User: A tyrosine flanked by two glycines stands out in a loop of my target, a putative bacterial DNA-binding protein of the MmcQ/YjbR family. My binder is an antibody Fv, numbered sequentially along each chain.

Target: MSALDTLLAHALTYPEAWEDHPWGETVVKVRQKIFVFLGREAGEGCHVTVKLPRSGPFALDMPNVAATGYGLGRAGWVTAKFAAGEDVPLDLLRGWVKESYQAVAPKKLATLLGA

Starting design: VH: EVQLVESGAEVKKPGSSVKVSCKASGGTFRIPAASWVRQAPGQGLEWMGGINLIFDTTNYAQKFQGRVTITADRSTSTVYMELSGLRSEDTAVYYCARTNVRRGMEGIDLWGRGTLVTVSS VL: QSVLTQPPSASGTPGQRVTISCSGSSSNIGRNDVYWYQQLPGTAPKLLIYRNNKRPSGVPDRFSGSKSGTSASLAISGLRSEDEADYYCATWDSLLDEYVFGGGTKLTVL

Modelled complex:
């Protein structure tokens, strides 16, 4: 099971989470809003895009993380890129997916997760 | 094969506004994100701003902030750019461009043919 | 002044290899992937190189890109008269929150 398959399965455990492929890439939505973007590319590594209102400053200090372009960085979105064959830090990314869900989901659904 | 087609050339007076449209043709296609880029005669390329239809955000270059508005109609796969307070230095070819969003936010991967906007008194 | 710096012109003879440089900073080339566009006279730009060094379908392998630190380079080997065009580098600038282009390089094939 690839790292992205593991993250996808994790993201789908959140309340009302559902998978979509609007342009051939995998996203997970709550209601009609995306809370994680998962880019799977054979031989070129992968990338994960999440909204991190709390962890963003620490994430942006990492060399493989940048503010998401085209205006999303001002809204707290970051994109992490991992080279082909690079180990993906799943525990860290699971925490980021949770933070992103909490930031995007309706407050009622987000409080079901607790802290 | 997808092509981006901008609306036709326009001649405008100083102080007026122009609204240029951009539509995908040649197949079924949803535009995930689009940019507007202009090029004055004999000059280089200048990014004006973009719209991200995945995250419902817009972003404008500082130079054009307050004069440019970028919008979209998802049902027709059409993106619009309106530039107000036109001056002679706004005379340029205006390009619609697709932004690829694979791997987060990529660069421009498809350009329209461009449309000339001439501002003259 | 352009955020990304390119030489305003370059030249070569058929068969030669030419390179076009693109200098940026830690907020743009240093953090983000570089794209190159070719603009033939009187035409719209077209994608030539994406993600630093990759060619889209239909672009010959004599075009290559590279990136090191805060600089990028486009190389054209086996130069041909049809390569006479303007070439632009571009990338996202994370500090300005804008897509930025180099000033362009006019390549002349002698």
């Amino acid at each position: 099971m690839s790292a992205l398959d593991t993250l996808l399965a994790h993201a789908l455990t959140y309340p009302e989470a559902w998978e979509d492929h609007p342009w051939g890439e995998t996203v997970v939505k709550v209601r009609q809003k995306i809370f994680v973007f998962l880019g799977r590319e054979a031989g070129e590594g992968c990338h994960v895009t999440v909204k991190l209102p709390r962890s963003g400053p620490f994430a942006l200090d990492m060399p493989n993380v940048a503010a998401t372009g085209y205006g999303l960085g001002r809204a707290g979105w970051v994109t992490a890129k991992f080279a082909a064959g690079e180990d993906v830090p799943l525990d860290l990314l699971r925490g980021w997916v949770k933070e992103s869900y909490q930031a995007v989901a309706p407050k009622k659904l987000a409080t079901l997760l607790g802290a | 094969e997808v092509q981006l087609v901008e609306s036709g050339a326009e001649v405008k007076k100083p102080g007026s506004s122009v609204k240029v449209s951009c539509k995908a043709s040649g197949g079924t296609f949803r535009i995930p994100a689009a940019s507007w880029v202009r090029q004055a005669p004999g000059q280089g390329l200048e990014w004006m701003g973009g719209i991200n239809l995945i995250f419902d955000t817009t972003n404008y270059a500082q130079k054009f902030q307050g004069r440019v508005t970028i919008t979209a109609d998802r049902s027709t796969s059409t993106v619009y750019m309106e530039l107000s307070g036109l001056r002679s230095e706004d005379t340029a070819v205006y390009y619609c461009a697709r932004t690829n969003v694979r791997r987060g936010m990529e660069g421009i991967d498809l350009w329209g043919r461009g449309t000339l906007v001439t501002v003259s008194s | 002044q352009s955020v990304l710096t390119q030489p305003p012109s370059a030249s070569g003879t058929p068969g030669q290899r030419v390179t076009i440089s693109c200098s940026g900073s830690s907020s743009n080339i240093g953090r983000n992937d570089v794209y190159w566009y070719q603009q033939l006279p009187g035409t719209a730009p077209k994608l030539l190189i994406y993600r630093n060094n990759k060619r889209p379908s239909g672009v010959p392998d004599r075009f290559s890109g590279s990136k090191s630190g805060t600089s990028a380079s486009l190389a054209i080997s086996g130069l041909r008269s049809e390569d006479e065009a303007d070439y632009y580098c571009a990338t996202w600038d994370s500090l300005l929150d804008e897509y930025v282009f180099g000033g362009g390089t006019k390549l002349t094939v002698l």

How are variants judged?

Model: Each is compared with the best design so far. All structures and outcomes here are computed predictions, not measurements.

User: Gain, loss or no change from heavy-chain I54V?

Model: A predicted loss, so I54 stays. The mutation removes one carbon from this CDR-H2 side chain. Neither design can be placed reliably on the target, so contacts cannot explain the result.

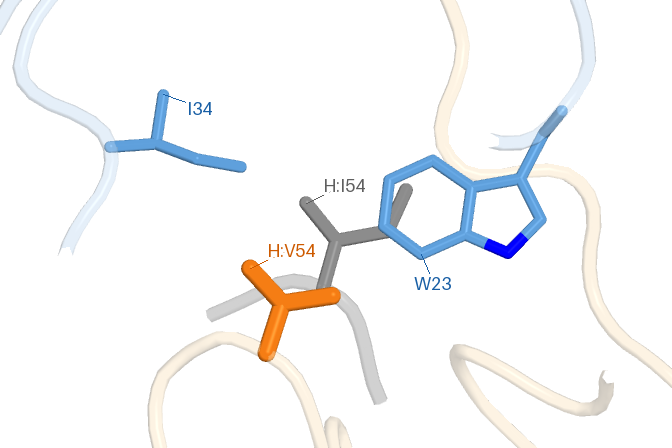
Heavy-chain I54V, with the old side chain gray, the new one orange and target W23 and I34 blue. These views use one predicted model apiece and draw its polar contacts as dashes; the description keeps to bonds found in a majority of the models.

User: Should heavy-chain T57S go into the affinity-maturation round?

Model: Yes; it is predicted to boost binding and is carried forward. The complex now has a credible arrangement, in which this CDR-H2 serine hydrogen-bonds to the backbone of target Y70 and rests against target L72. Serine keeps threonine's hydroxyl without its methyl, which may ease the approach to that loop.

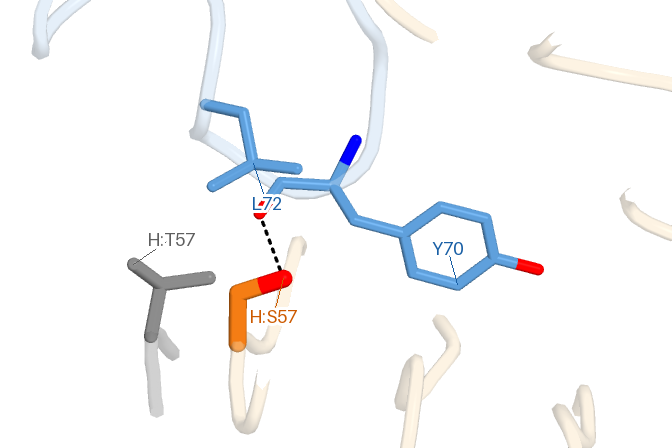
Heavy-chain T57S beside target Y70 and L72.

User: Tag the heavy-chain I51P plus L53V variant: better, worse or tie.

Model: Far worse in the prediction, so both are dropped. In CDR-H2, I51 only grazes target Y70, and L53 target W23, yet the variant has no dependable placement. Proline might distort the backbone, but the two effects cannot be separated.

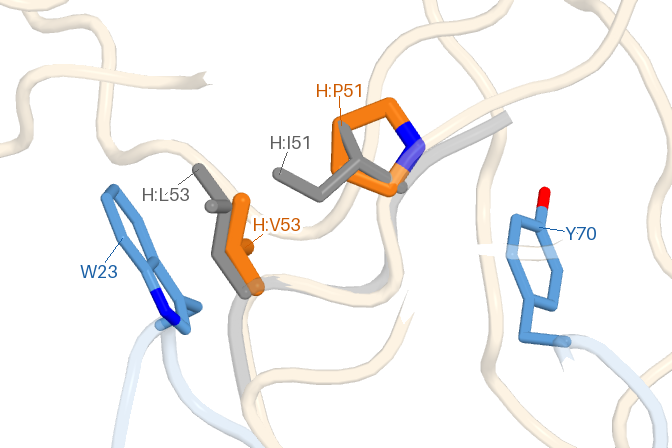
Heavy-chain I51P and L53V, overlaid on the earlier pose, with target W23 and Y70.

User: Gain, loss or no change from heavy-chain I31S with F55L?

Model: A large predicted loss; neither is kept. Heavy-chain I31 just brushes target W23, whereas heavy-chain F55 nestles among target I34, F37, L72 and W77. The variant's position is uncertain. Leucine may fill that hydrophobic patch less well than a ring, though I31S could contribute.

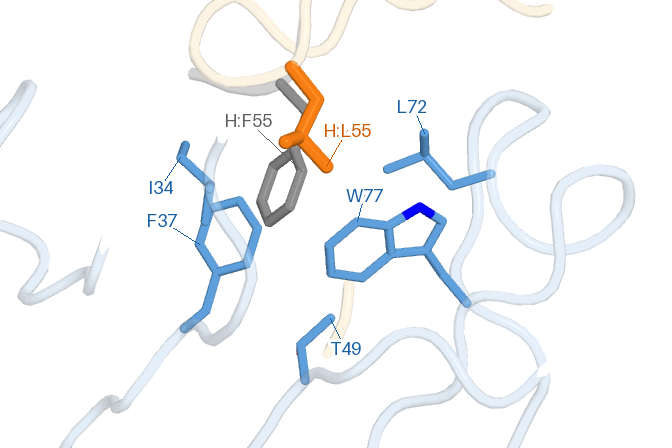
Heavy-chain F55L among target I34, F37, L72 and W77.

User: Should heavy-chain R102L go into the maturation round?

Model: No; it is predicted to undermine binding. This CDR-H3 arginine forms a salt bridge with target E25, and its backbone hydrogen-bonds to target H47. With leucine, no clear binding mode emerges, perhaps because a hydrocarbon side chain cannot pair with the acid.

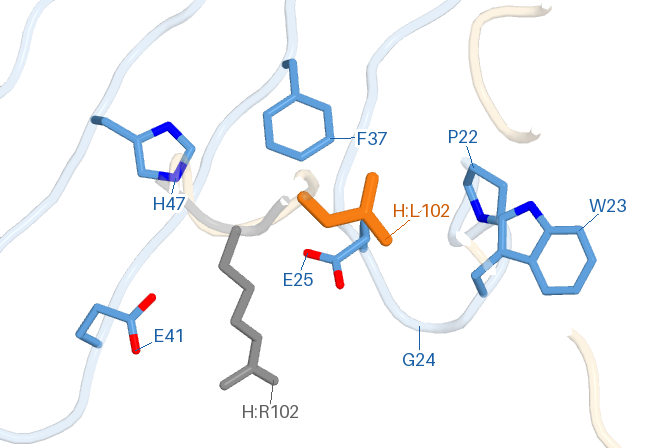
Heavy-chain R102L, overlaid on the earlier pose, with target E25, E41 and H47.

User: Is heavy-chain I54W better, worse or a tie?

Model: Worse, as modelled, so isoleucine stays. It lies against target W23 and F37, while the tryptophan variant cannot be positioned with confidence. Since the smaller valine also loses, isoleucine's size and shape may suit this aromatic surface.

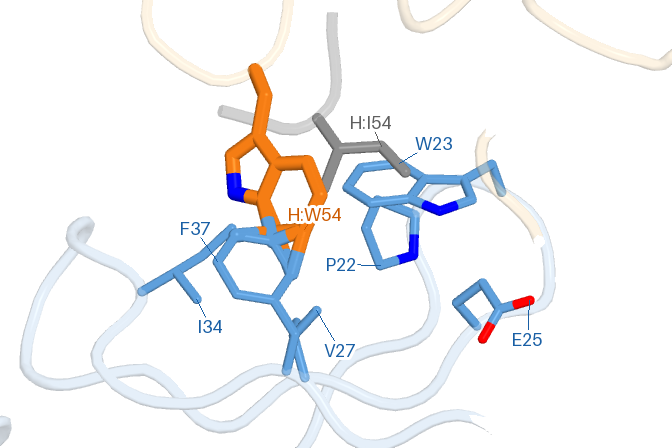
Heavy-chain I54W near target P22, W23 and F37.

User: Gain, loss or no change from heavy-chain F55H with R102K?

Model: A large computed loss, and both are discarded. They alter the ring in the target's hydrophobic patch and the partner of target E25, leaving no trustworthy new contacts to inspect. Histidine is more polar than phenylalanine, and lysine keeps arginine's charge but not its shape. Either could be responsible.

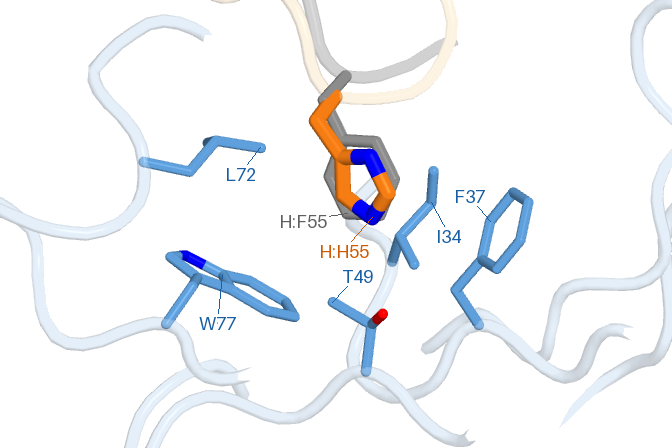
Heavy-chain F55H, overlaid on the earlier pose, with target I34, F37, L72 and W77.

User: Does heavy-chain E106Y belong in the maturation round?

Model: Yes; predicted binding improves greatly, so it joins T57S. The CDR-H3 glutamate sits near target E41, another negative charge. Tyrosine instead lies against target G69 and Y70 and hydrogen-bonds to the G69 backbone, plausibly trading repulsion for a snug fit. Elsewhere, heavy-chain I54 gains contact with target P22, while heavy-chain T99 loses its hydrogen bond to target Y70.

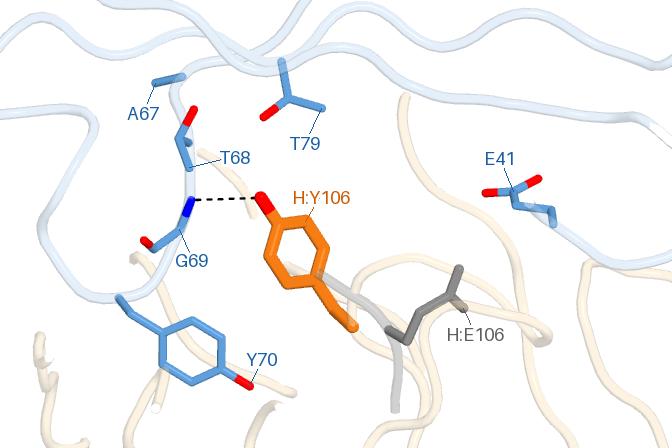
Heavy-chain E106Y with target E41, G69 and Y70.

User: Tag heavy-chain N59I: better, worse or tie.

Model: Far worse by prediction, so N59 stays. This CDR-H2 asparagine touches target Y70, and isoleucine touches both Y70 and G71. Other contacts shift: heavy-chain T99 regains its bond to target Y70, but heavy-chain A33, L53 and I54 lose contact with target Y70, W23 and P22, respectively. The hydrophobic replacement may disturb the wider fit.

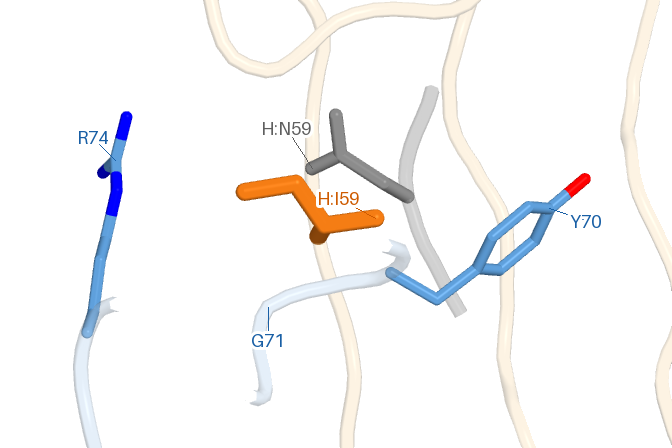
Heavy-chain N59I beside target Y70, G71 and R74.

User: Gain, loss or no change from heavy-chain N52T with light-chain D33Y?

Model: A large predicted loss; neither goes forward. Heavy-chain N52 leans on target Y70, and light-chain D33 forms a salt bridge with target K81 despite lying near target E41. The variant has no reliable orientation. Losing that charge pair or adding a branched residue beside the tyrosine could each hurt.

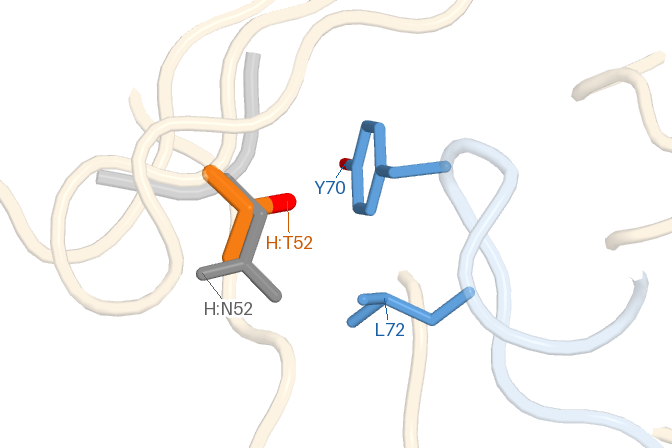
Heavy-chain N52T, overlaid on the earlier pose, with target Y70 and L72.

User: Should heavy-chain F29G go into the maturation round?

Model: No; it is expected to weaken binding sharply. This CDR-H1 phenylalanine rests on target W23, whereas glycine makes no lasting target contact. Contacts also rearrange in all three heavy-chain CDRs, so the ring may support loop shape as well.

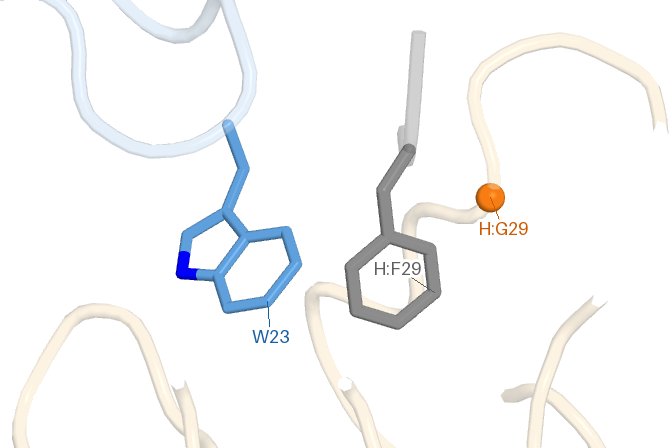
Heavy-chain F29G with target W23.

User: Better, worse or tie for heavy-chain V101N with M105P?

Model: Better, as predicted, and both CDR-H3 mutations enter the best design so far. Valine touches target E25 and G39; asparagine hydrogen-bonds to E25 and touches target H47, likely a better match for that polar surface. Proline keeps methionine's contact with H47, exchanges target T79 for K81, and may stiffen the loop. Light-chain R31 also gains a hydrogen bond to the backbone of target L60. Neither mutation can take sole credit.

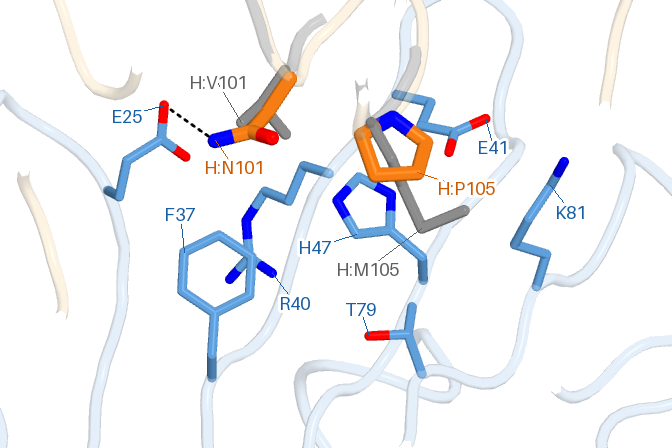
Heavy-chain V101N and M105P with target E25, H47, T79 and K81.

User: Gain, loss or no change from heavy-chain N59L?

Model: A modelled loss, so asparagine remains. It now hydrogen-bonds to target R74 as well as touching target Y70, and leucine keeps only the latter contact. Light-chain D97 also loses its bond to that tyrosine's backbone. With isoleucine losing too, the position seems to prefer a polar side chain.

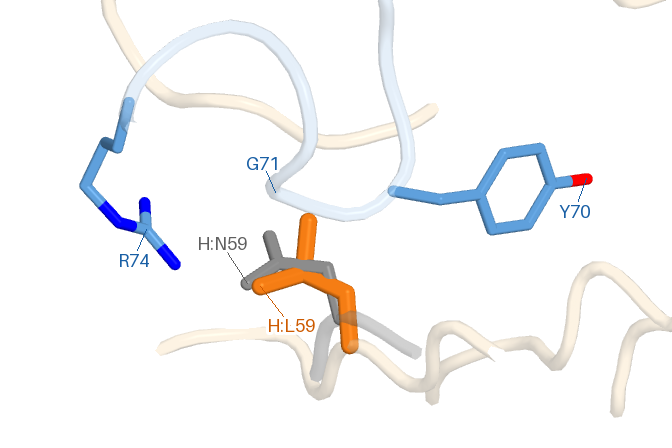
Heavy-chain N59L beside target Y70, G71 and R74.

User: Is heavy-chain T58V worth including in the maturation round?

Model: Optional; predicted binding is about the same, and it is not adopted. This CDR-H2 threonine only skims target Y70 and G71, and valine skims Y70, so the hydroxyl probably matters little.

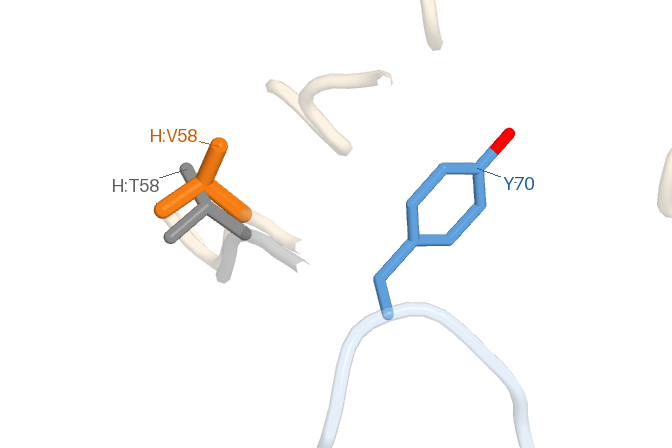
Heavy-chain T58V near target Y70.

User: Tag the variant with heavy-chain Y106E and light-chain K54Y: better, worse or tie.

Model: A predicted tie, so the best design so far stands. The restored glutamate gives up tyrosine's contacts with target G69 and Y70 but forms a salt bridge with target K81, which may compensate now that CDR-H3 has changed. Light-chain position 54 has no consistent target contact with either residue, though an indirect effect is possible.

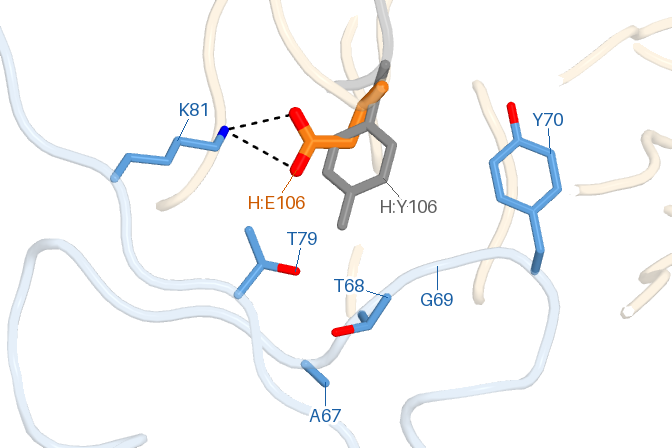
Heavy-chain Y106E with target G69, Y70 and K81.

User: Gain, loss or no change from heavy-chain P32N with light-chain R51Y?

Model: Essentially no predicted change, and neither is kept. The heavy-chain proline contacts target E25, while asparagine merely grazes target F37. The light-chain tyrosine replaces arginine's salt bridge to target E41 with a hydrogen bond and stays against it, perhaps an adequate substitute.

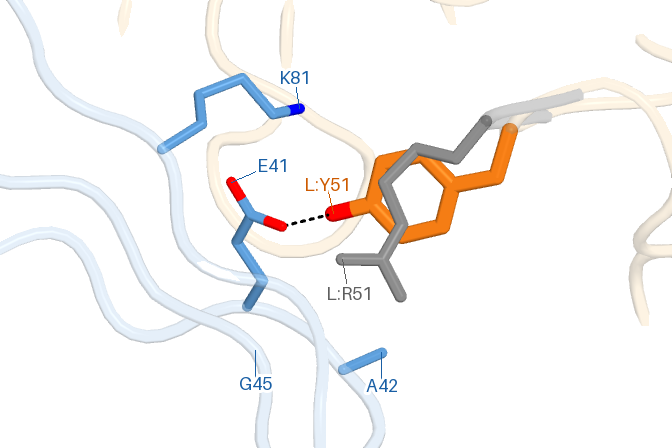
Light-chain R51Y with target E41, A42, G45 and K81.

User: Which design is best overall?

Model: The one carrying heavy-chain T57S, V101N, M105P and E106Y. It is predicted to be far better than the start, with a confidently modelled interface.

Final design: VH: EVQLVESGAEVKKPGSSVKVSCKASGGTFRIPAASWVRQAPGQGLEWMGGINLIFDSTNYAQKFQGRVTITADRSTSTVYMELSGLRSEDTAVYYCARTNNRRGPYGIDLWGRGTLVTVSS VL: QSVLTQPPSASGTPGQRVTISCSGSSSNIGRNDVYWYQQLPGTAPKLLIYRNNKRPSGVPDRFSGSKSGTSASLAISGLRSEDEADYYCATWDSLLDEYVFGGGTKLTVL

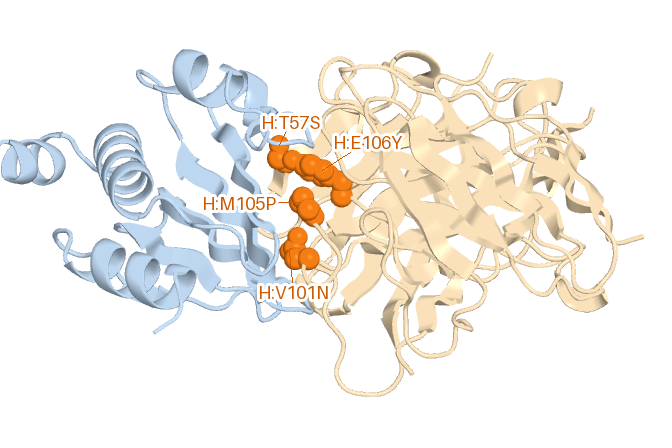
The whole final complex, with the target pale blue, the binder pale orange and the side chains that differ from the start as orange spheres.

User: What does this target want from a binder?

Model: The predictions favor surrounding target Y70 and hydrogen-bonding to its loop's backbone. That takes a small hydroxyl residue at heavy-chain 57 and is helped by tyrosine at heavy-chain 106, although glutamate there ties in a later paired variant. Light-chain W92 adds a ring against the loop, while polar heavy-chain N59 and acidic light-chain D97 engage target R74.

They also favor hydrophobic side chains of matching shape: heavy-chain F55 against target I34, F37, L72 and W77, and heavy-chain I54 against target W23 and F37. In CDR-H3, they prefer asparagine at 101, bonding to target E25, together with proline at 105. Light-chain D33 and R51 supply opposite charges for target K81 and E41.

On the heavy chain, the predictions argue against aliphatic residues at 59, valine or tryptophan at 54, glycine at 29 and leucine at 102. Replacing heavy-chain I51, N52, L53 or F55, or light-chain D33, also looks risky, though that evidence comes only from paired mutations.